# Fitting an antibody to a HicA family toxin

How can a binder cover a surface that mixes long, positively charged side chains with exposed hydrophobic groups and a small, polar loop? Each polar group it buries gives up water and needs another partner, and each new side chain must fit among its neighbours. This is the problem posed by a type II toxin-antitoxin system HicA family toxin from Nitrososphaerota.

Target sequence, possibly one domain of the protein: MSLYNHDWRKVIKILKKFGFDVTRQRGSHLILKKDGKIISVPRHSPIAMPTLRSILIQAGISENDFVKFL

Starting antibody Fv: VH: QVQLQQPGTELVNPGASLKMSCKTSGYTFTEFDIHWVKQTPGQGLEWIGAIYPKSGETSYSQKFKGKATLTTDTSSSTAYMQLSSLTSEDSAVYYCARLEEGYFDYWGQGTSVTVSS VL: QIVLTQSPSSLAVSVGEKVTLSCKSSQSLYFSDLNRNELAWYQQKSGRSPKLLLHWASTRASGVPDRFTGSGSGTDFTLTISSVKAEDLAVYYCQQDEEEPLTFGGGTKLEIK

Structure prediction before any mutation:
């Protein structure tokens, strides 16, 4: 279960390796941007697997590429 | 103008459950989290948990897991907290508050709960 | 969890005096991705709900008089009231949002002589 329940800080760190920058926060969610793509990441842990999968789809990141940095 | 309306007082029997409301207005309900905070007489403020109306996702302080249940009704822009198995230790003022970027910019007036005897 | 320790627990001052309230965190509150400290200050008058004074350690909320200033970073934070008014009678709380559970300090009660 490589996408199972990860810490939000670790998720953010990996998304930054894919070129996303944290630009602001809205409520309890961090807003990250890359080349016109905008994604919202919960600032709480754990990030549930369905939520992380949705984030990766919106970011255009394959699960295989993401798990290499776990 | 942003408002969070709460009932003022609730008198309840030990062992009962209580569902209290936090009716919001003046902003888009689904865009901001609602948090709940307990204040006991002579005590400080204690975070209970949060609900994210856009997703329905909740987060709880470990102390309040099993005690508090957070829900929303998007059609009425209302957040709810249910407290179960009430004891005298649950007598407190309970606030709902809107979280902005790490801080509570608007608070309800608080619901004072008294668990009798 | 992050513990916030406020001092003093209470103090009494005269109108016009300068007051400095301390909030110390058990862990750094610096969030490097947004280059800010995740600390807020609230004022609570008797029988009322808390009112936001400052967020991100030093940013004043709308409508808050400029006699209220916040400073500090990392683990050590202060709230300063440059010239206390009678209406400042309240309990002052700090609060962190660096990590869940969100936590508050124990409060500082400000009394007016």
């Amino acid at each position: 279960m490589s996408l199972y329940n990860h810490d939000w800080r670790k998720v953010i760190k990996i998304l930054k390796k894919f070129g996303f920058d944290v630009t602001r926060q809205r409520g309890s969610h961090l807003i990250l941007k890359k080349d016109g793509k905008i994604i919202s990441v919960p600032r709480h842990s754990p990030i549930a697997m369905p939520t992380l999968r949705s984030i990766l789809i919106q970011a255009g990141i394959s699960e295989n590429d993401f798990v290499k940095f776990l | 103008q942003v408002q969070l309306q709460q009932p003022g007082t609730e008198l309840v029997n030990p062992g009962a459950s209580l569902k209290m409301s936090c009716k919001t207005s003046g902003y888009t309900f689904t865009e901001f989290d609602i948090h709940w905070v307990k204040q006991t007489p002579g005590q400080g403020l204690e975070w209970i948990g949060a609900i994210y109306p856009k997703s329905g996702e909740t987060s709880y302080s470990q102390k309040f897991k099993g005690k508090a249940t957070l829900t929303t009704d998007t059609s009425s822009s209302t957040a709810y907290m249910q407290l179960s198995s009430l004891t005298s230790e649950d007598s407190a003022v309970y606030y709902c508050a809107r979280l902005e970027e790490g801080y509570f910019d608007y608070w309800g007036q608080g619901t004072s709960v008294t668990v009798s005897s | 969890q992050i513990v916030l320790t406020q001092s003093p627990s209470s103090l009494a001052v005269s109108v016009g005096e300068k007051v400095t309230l301390s909030c110390k965190s058990s862990q750094s509150l610096y969030f490097s991705d947004l280059n800010r400290n995740e600390l807020a200050w609230y004022q609570q008058k008797s029988g009322r709900s808390p009112k936001l004074l400052l967020h991100w350690a030093s940013t004043r909320a709308s409508g808050v008089p400029d006699r209220f200033t916040g400073s500090g970073s990392g683990t050590d934070f202060t709230l300063t009231i440059s010239s206390v008014k009678a209406e400042d009678l309240a309990v002052y709380y700090c609060q962190q949002d660096e990590e869940e559970p969100l936590t508050f300090g124990g409060g500082t009660k400000l009394e007016i002589k």

Nothing here is measured in a lab: structures are predicted, and each effect is judged from the modelled interface.

Antibody residues are marked HC (heavy chain) or LC (light chain) and numbered sequentially along each chain; unmarked residues are the target's. The site includes helical W8, R9 and K16, a strand from V22 to R26, the G27–S28 loop, H29 and L30 on the next strand, and loop residues R43 and H44. Each mutant is compared with the parent sequence, the best design so far.

## Mutant 1

What happens with HC Y52→Q + LC D97→N?

Result: Computed binding holds about level, and neither mutation is kept. In CDR-H2, glutamine rests against H29 as tyrosine does and adds a hydrogen bond, while HC E57 gains bonds to H29 and H44. LC 97 only grazes Q25 and R43 in either form. The extra hydrogen bonds bring no clear net benefit.

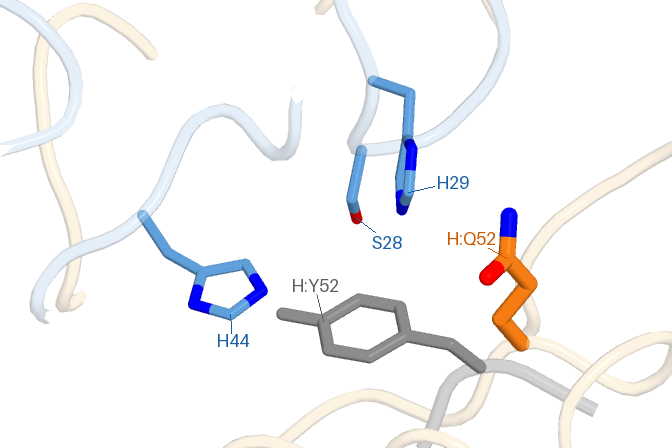
HC Y52→Q beside S28, H29 and H44, with the old side chain gray, the new one orange and target residues blue. Dashes in these pictures mark polar contacts in a single prediction; a bond that most other predictions lack is treated as absent in the text.

## Mutant 2

How does LC D33→N + LC L34→Y fare?

Result: Computed binding falls sharply, and no reliable pose emerges. In the parent's CDR-L1, LC D33 forms a salt bridge with K16 and LC L34 lies along V22, T23 and R24. Asparagine removes the charge and tyrosine adds bulk against the strand; either could be responsible.

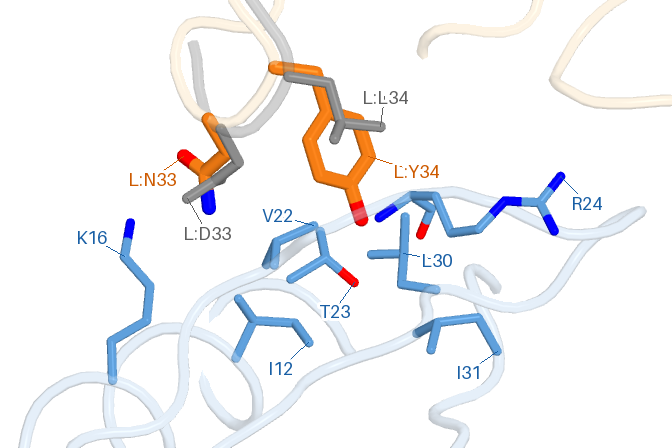
LC D33→N + LC L34→Y overlaid on the parent's pose, near K16, V22, T23 and R24.

## Mutant 3

What follows from HC D33→S + HC E101→N?

Result: There is a steep drop in computed binding, with no dependable placement of the antibody. The parent's HC D33, in CDR-H1, hydrogen-bonds to both the backbone and side chain of S28, while HC E101, in CDR-H3, pairs with R24. Losing both carboxylates plausibly weakens two attachments at once.

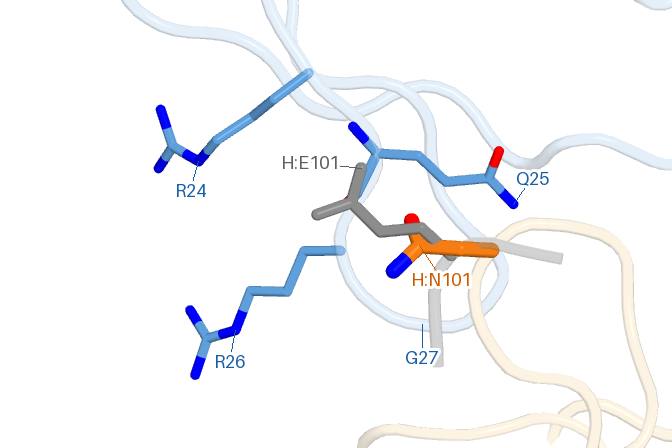
HC E101→N beside R24, Q25, R26 and G27.

## Mutant 4

What does HC G102→W + LC F31→G do?

Result: Computed binding goes far down, leaving the pose uncertain. LC F31 normally nestles against W8, L30 and R43, and glycine offers nothing to fill that space. HC G102 skims Q25 and G27, where tryptophan may not fit. The two effects cannot be separated.

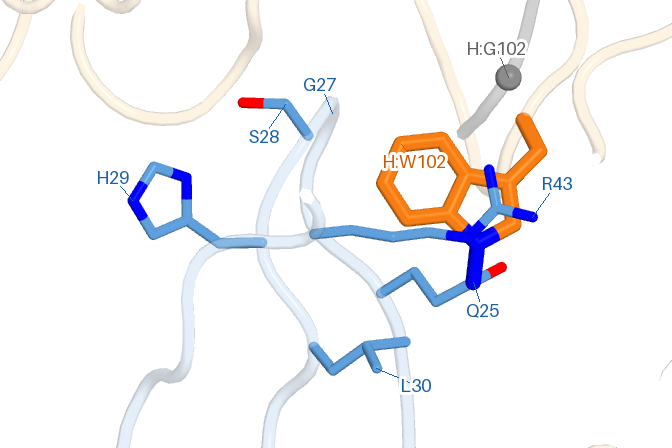
HC G102→W near Q25, G27, S28 and L30.

## Mutant 5

What is the effect of LC R36→N?

Result: Computed binding goes down. This CDR-L1 arginine sits near the like-charged R43, but it also hydrogen-bonds to Q25. The shorter asparagine keeps no stable target contact, and a new backbone bond from HC E100 to G27 does not compensate. Reaching Q25 seems to be worth the repulsion.

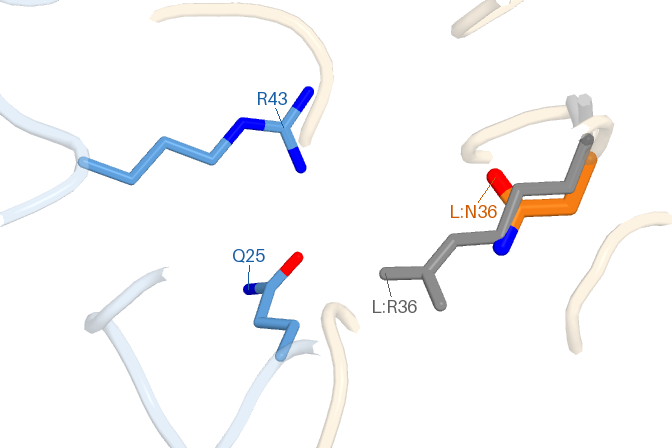
LC R36→N with Q25 and R43.

## Mutant 6

How does the complex respond to LC E100→Q?

Result: Computed binding goes up, and this mutant becomes the parent sequence. The CDR-L3 glutamate only brushes R43 and H44, whereas glutamine settles against H44. A neutral amide may be easier to bury here than a carboxylate without a salt bridge. The HC E100 backbone bond to G27 also appears.

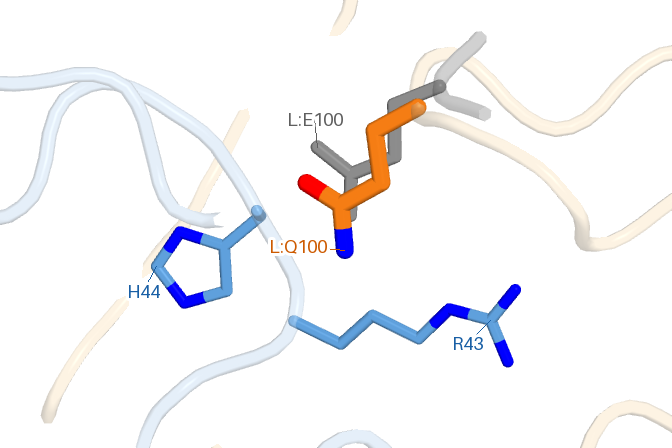
LC E100→Q with R43 and H44.

## Mutant 7

What comes of LC D33→K + LC R36→Y?

Result: The mutant suffers a large fall in computed binding and has no trustworthy pose. Lysine puts a positive charge where the parent pairs with K16, and tyrosine replaces the arginine that reaches Q25. Charge repulsion is a likely contributor, though mutant 5 suggests that losing the arginine also costs something.

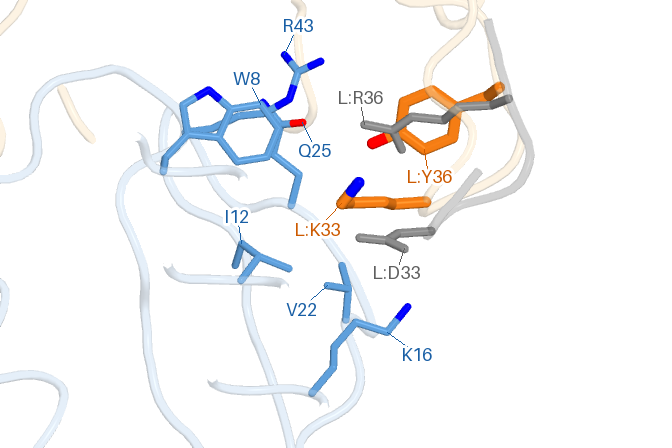
LC D33→K + LC R36→Y near K16, V22, Q25 and R43.

## Mutant 8

Where does HC D33→F + LC D33→Q lead?

Result: Computed binding plunges, and the complex cannot be placed with confidence. Phenylalanine cannot reproduce the HC aspartate's hydrogen bonds to S28, and glutamine cannot form the LC aspartate's salt bridge with K16. Each chain gives up a polar anchor, so neither alone can be blamed.

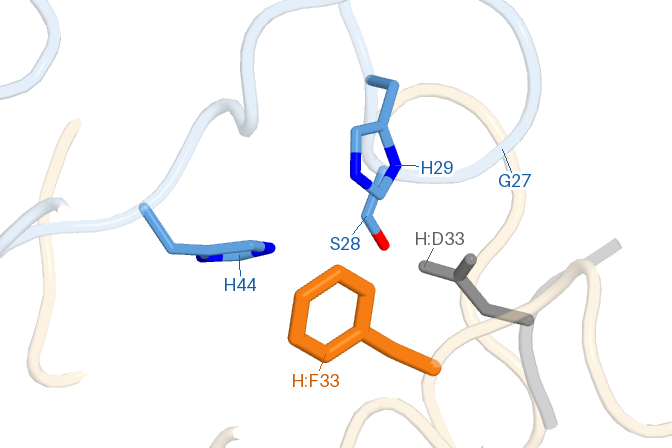
HC D33→F beside G27, S28, H29 and H44.

## Mutant 9

What happens with HC Y52→S + LC L34→I?

Result: Down goes computed binding, by a wide margin and without a settled pose. Serine offers much less surface to H29 than tyrosine. Isoleucine branches closer to its backbone than leucine and may fit poorly against V22 and R24. Even a conservative-looking mutation remains a suspect.

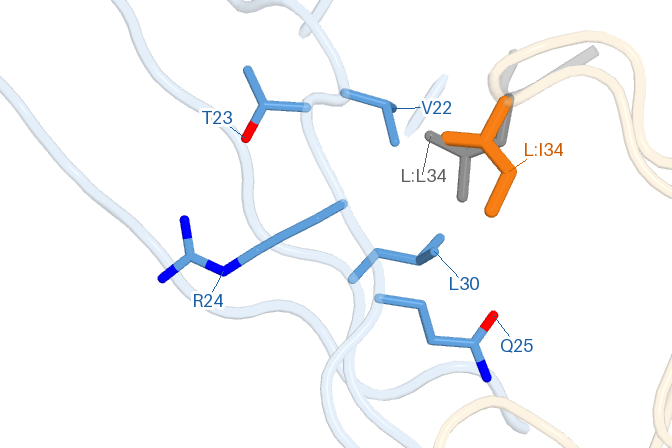
LC L34→I beside V22, T23, R24 and Q25.

## Mutant 10

How does HC E100→D + HC E101→P compare?

Result: Computed binding is essentially unchanged, so the parent sequence stays. HC D100 bonds to the G27 backbone, as its predecessor does through its main chain, and proline preserves the packing on Q25. HC E31 gains a salt bridge with R26, while some packing on G27 and S28 is lost. In this pairing, HC 101 evidently needs no charge.

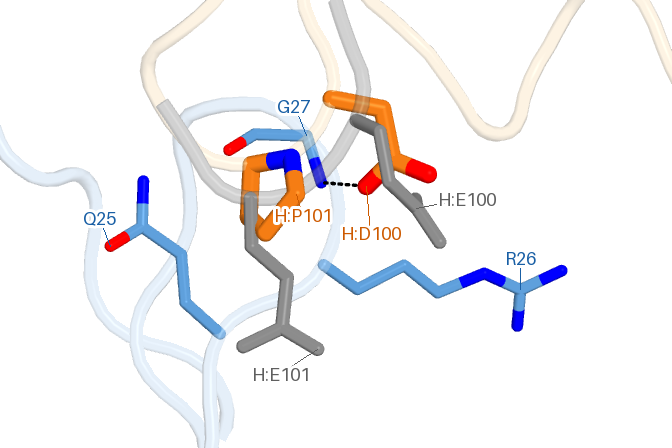
HC E100→D + HC E101→P with Q25, R26 and G27.

## Mutant 11

What does HC D33→H do?

Result: This mutation lowers computed binding. Histidine touches S28 and H29 but loses the aspartate's hydrogen bonds to S28. Packing of HC F32 on R26 and HC E57 on H44 also disappears. Because the mutation stands alone, it supports the inference that this loop favors a carboxylate partner.

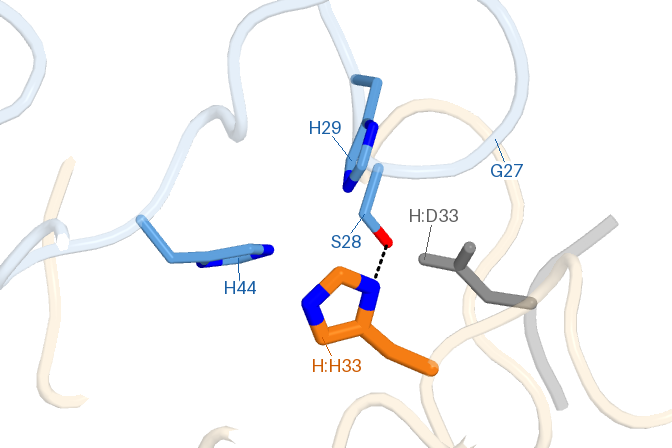
HC D33→H with G27, S28 and H29.

## Mutant 12

What is the effect of LC D97→N + LC E99→D?

Result: Computed binding rises, and both mutations enter the parent sequence. The shorter LC D99 keeps the salt bridge to R9, packs against W8 and R9, and hydrogen-bonds to W8, despite lying near the like-charged D7. LC N97 stays peripheral, while LC E98 gains a backbone bond to R43. The closer fit at the helix is a plausible cause, but LC E99→D is not tested alone.

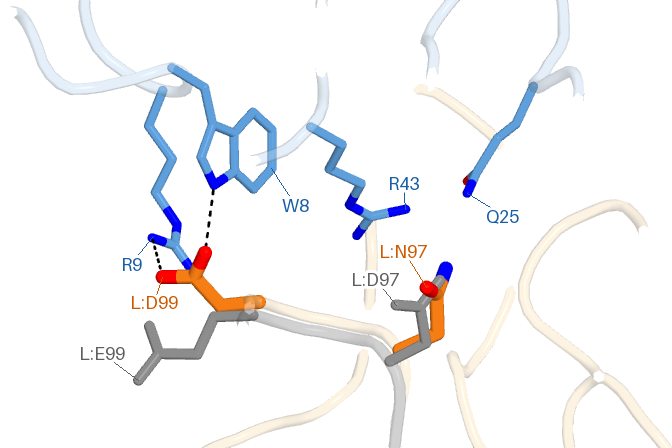
LC D97→N + LC E99→D with W8, R9, Q25 and R43.

## Mutant 13

What follows from LC N97→F?

Result: A decline in computed binding follows. The ring only grazes R43, and HC D33 loses its bond to the S28 backbone. Added bulk may disturb neighbouring loops, but the local contacts do not explain the loss.

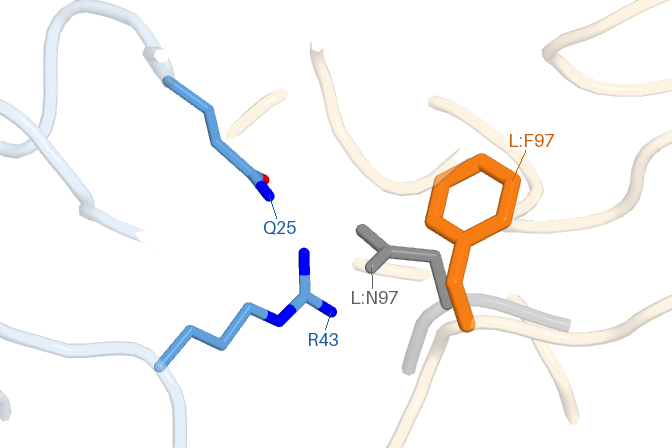
LC N97→F near Q25 and R43.

## Mutant 14

How does HC E57→K + LC E98→Y fare?

Result: Computed binding drops heavily. HC K57 loses the hydrogen bonds to H29 and H44 and merely skims T51. LC Y98 packs on W8 and keeps the backbone bond to R43, but forfeits salt bridges to R9 and R43. Aromatic packing apparently cannot repay the combined polar losses.

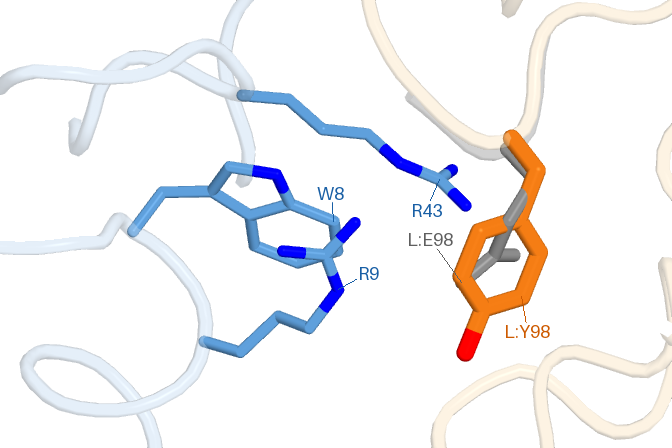
LC E98→Y with W8, R9 and R43.

## Mutant 15

What comes of HC L99→I + HC E101→T?

Result: The pair sends computed binding down. Isoleucine keeps contact with G27 but not S28. Threonine still packs on Q25 and gains a backbone bond to G27, but loses the R24 salt bridge seen in this parent. HC D33 also loses its bond to the S28 backbone. Since mutant 10 tolerates an uncharged HC 101, a poorer fit around the loop may matter more than charge.

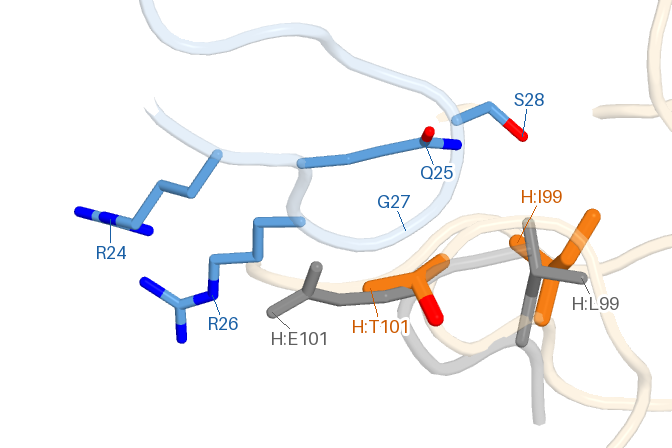
HC L99→I + HC E101→T with R24, Q25, G27 and S28.

## Mutant 16

Where does HC D33→E + HC E100→V lead?

Result: Computed binding climbs, making this the new parent sequence. HC E33 preserves the packing on G27 and S28 and the hydrogen bonds to S28. HC V100 makes no lasting contact, replacing a glutamate that hardly reaches G27. HC Y52 loses its packing on H29, and HC L99 on S28. The contacts do not explain the gain, and neither mutation can take sole credit.

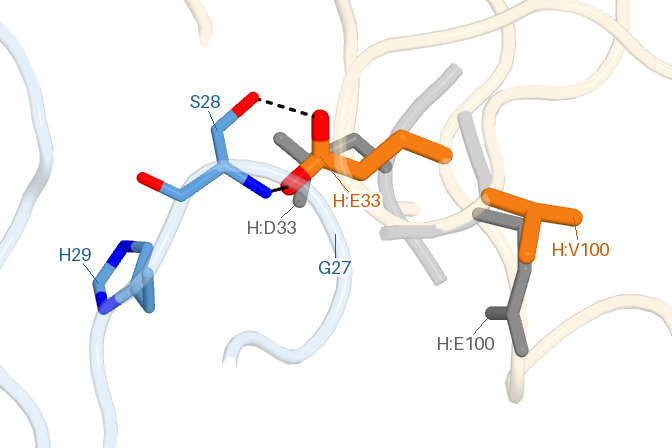
HC D33→E + HC E100→V near G27, S28 and H29.

## Mutant 17

What happens with LC L34→M + LC E38→L?

Result: Computed binding goes down substantially, and both mutations are discarded. Methionine still lies along the strand, trading T23 for Q25. LC L38 loses the salt bridge to R43, and LC R36 no longer bonds to Q25. New backbone bonds to G27 and R43 do not make up the difference. Disruption around R43 is the likelier cause, though it is not isolated.

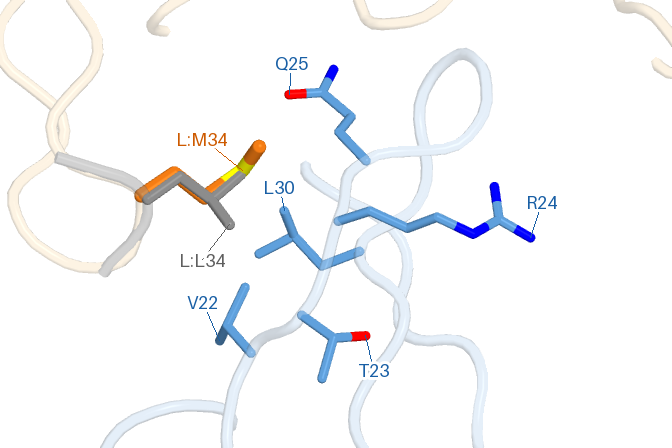
LC L34→M beside V22, T23, R24 and Q25.

## What this target wants

The best design is mutant 16, carrying HC D33→E + HC E100→V + LC D97→N + LC E99→D + LC E100→Q. Its computed binding is far above the start's, and its interface is predicted with confidence.

Its sequence: VH: QVQLQQPGTELVNPGASLKMSCKTSGYTFTEFEIHWVKQTPGQGLEWIGAIYPKSGETSYSQKFKGKATLTTDTSSSTAYMQLSSLTSEDSAVYYCARLVEGYFDYWGQGTSVTVSS VL: QIVLTQSPSSLAVSVGEKVTLSCKSSQSLYFSDLNRNELAWYQQKSGRSPKLLLHWASTRASGVPDRFTGSGSGTDFTLTISSVKAEDLAVYYCQQNEDQPLTFGGGTKLEIK

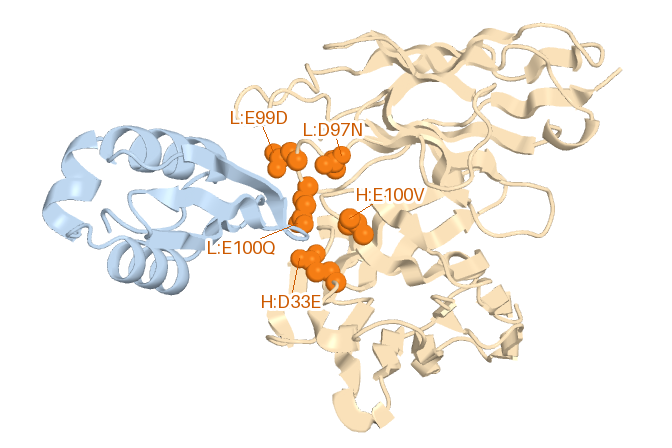
The whole final complex, with the target pale blue, the antibody pale orange and side chains that differ from the start as orange spheres.

The predictions favor carboxylates with specific partners: LC D33 for K16, LC E38 for R43, LC E98 for R9 and R43, and LC D99 for R9 and W8. On the heavy chain they favor an acid at HC 33 for S28, with HC E57 bonding to H29 and H44. Negative charge elsewhere appears dispensable: neutral LC Q100 suits H44, and the best design has no acid at LC 97 or HC 100.

Between these anchors, the models favor keeping the aromatic LC F31 against W8, L30 and R43, LC L34 along the strand, HC L99 against G27, and the long LC R36 reaching Q25. Much of this evidence comes from paired mutations, so individual contributions remain uncertain.

The predictions argue against neutralizing or reversing the paired acids, placing rings at HC 33 or LC 97, and shortening LC R36 just to relieve a nearby like charge.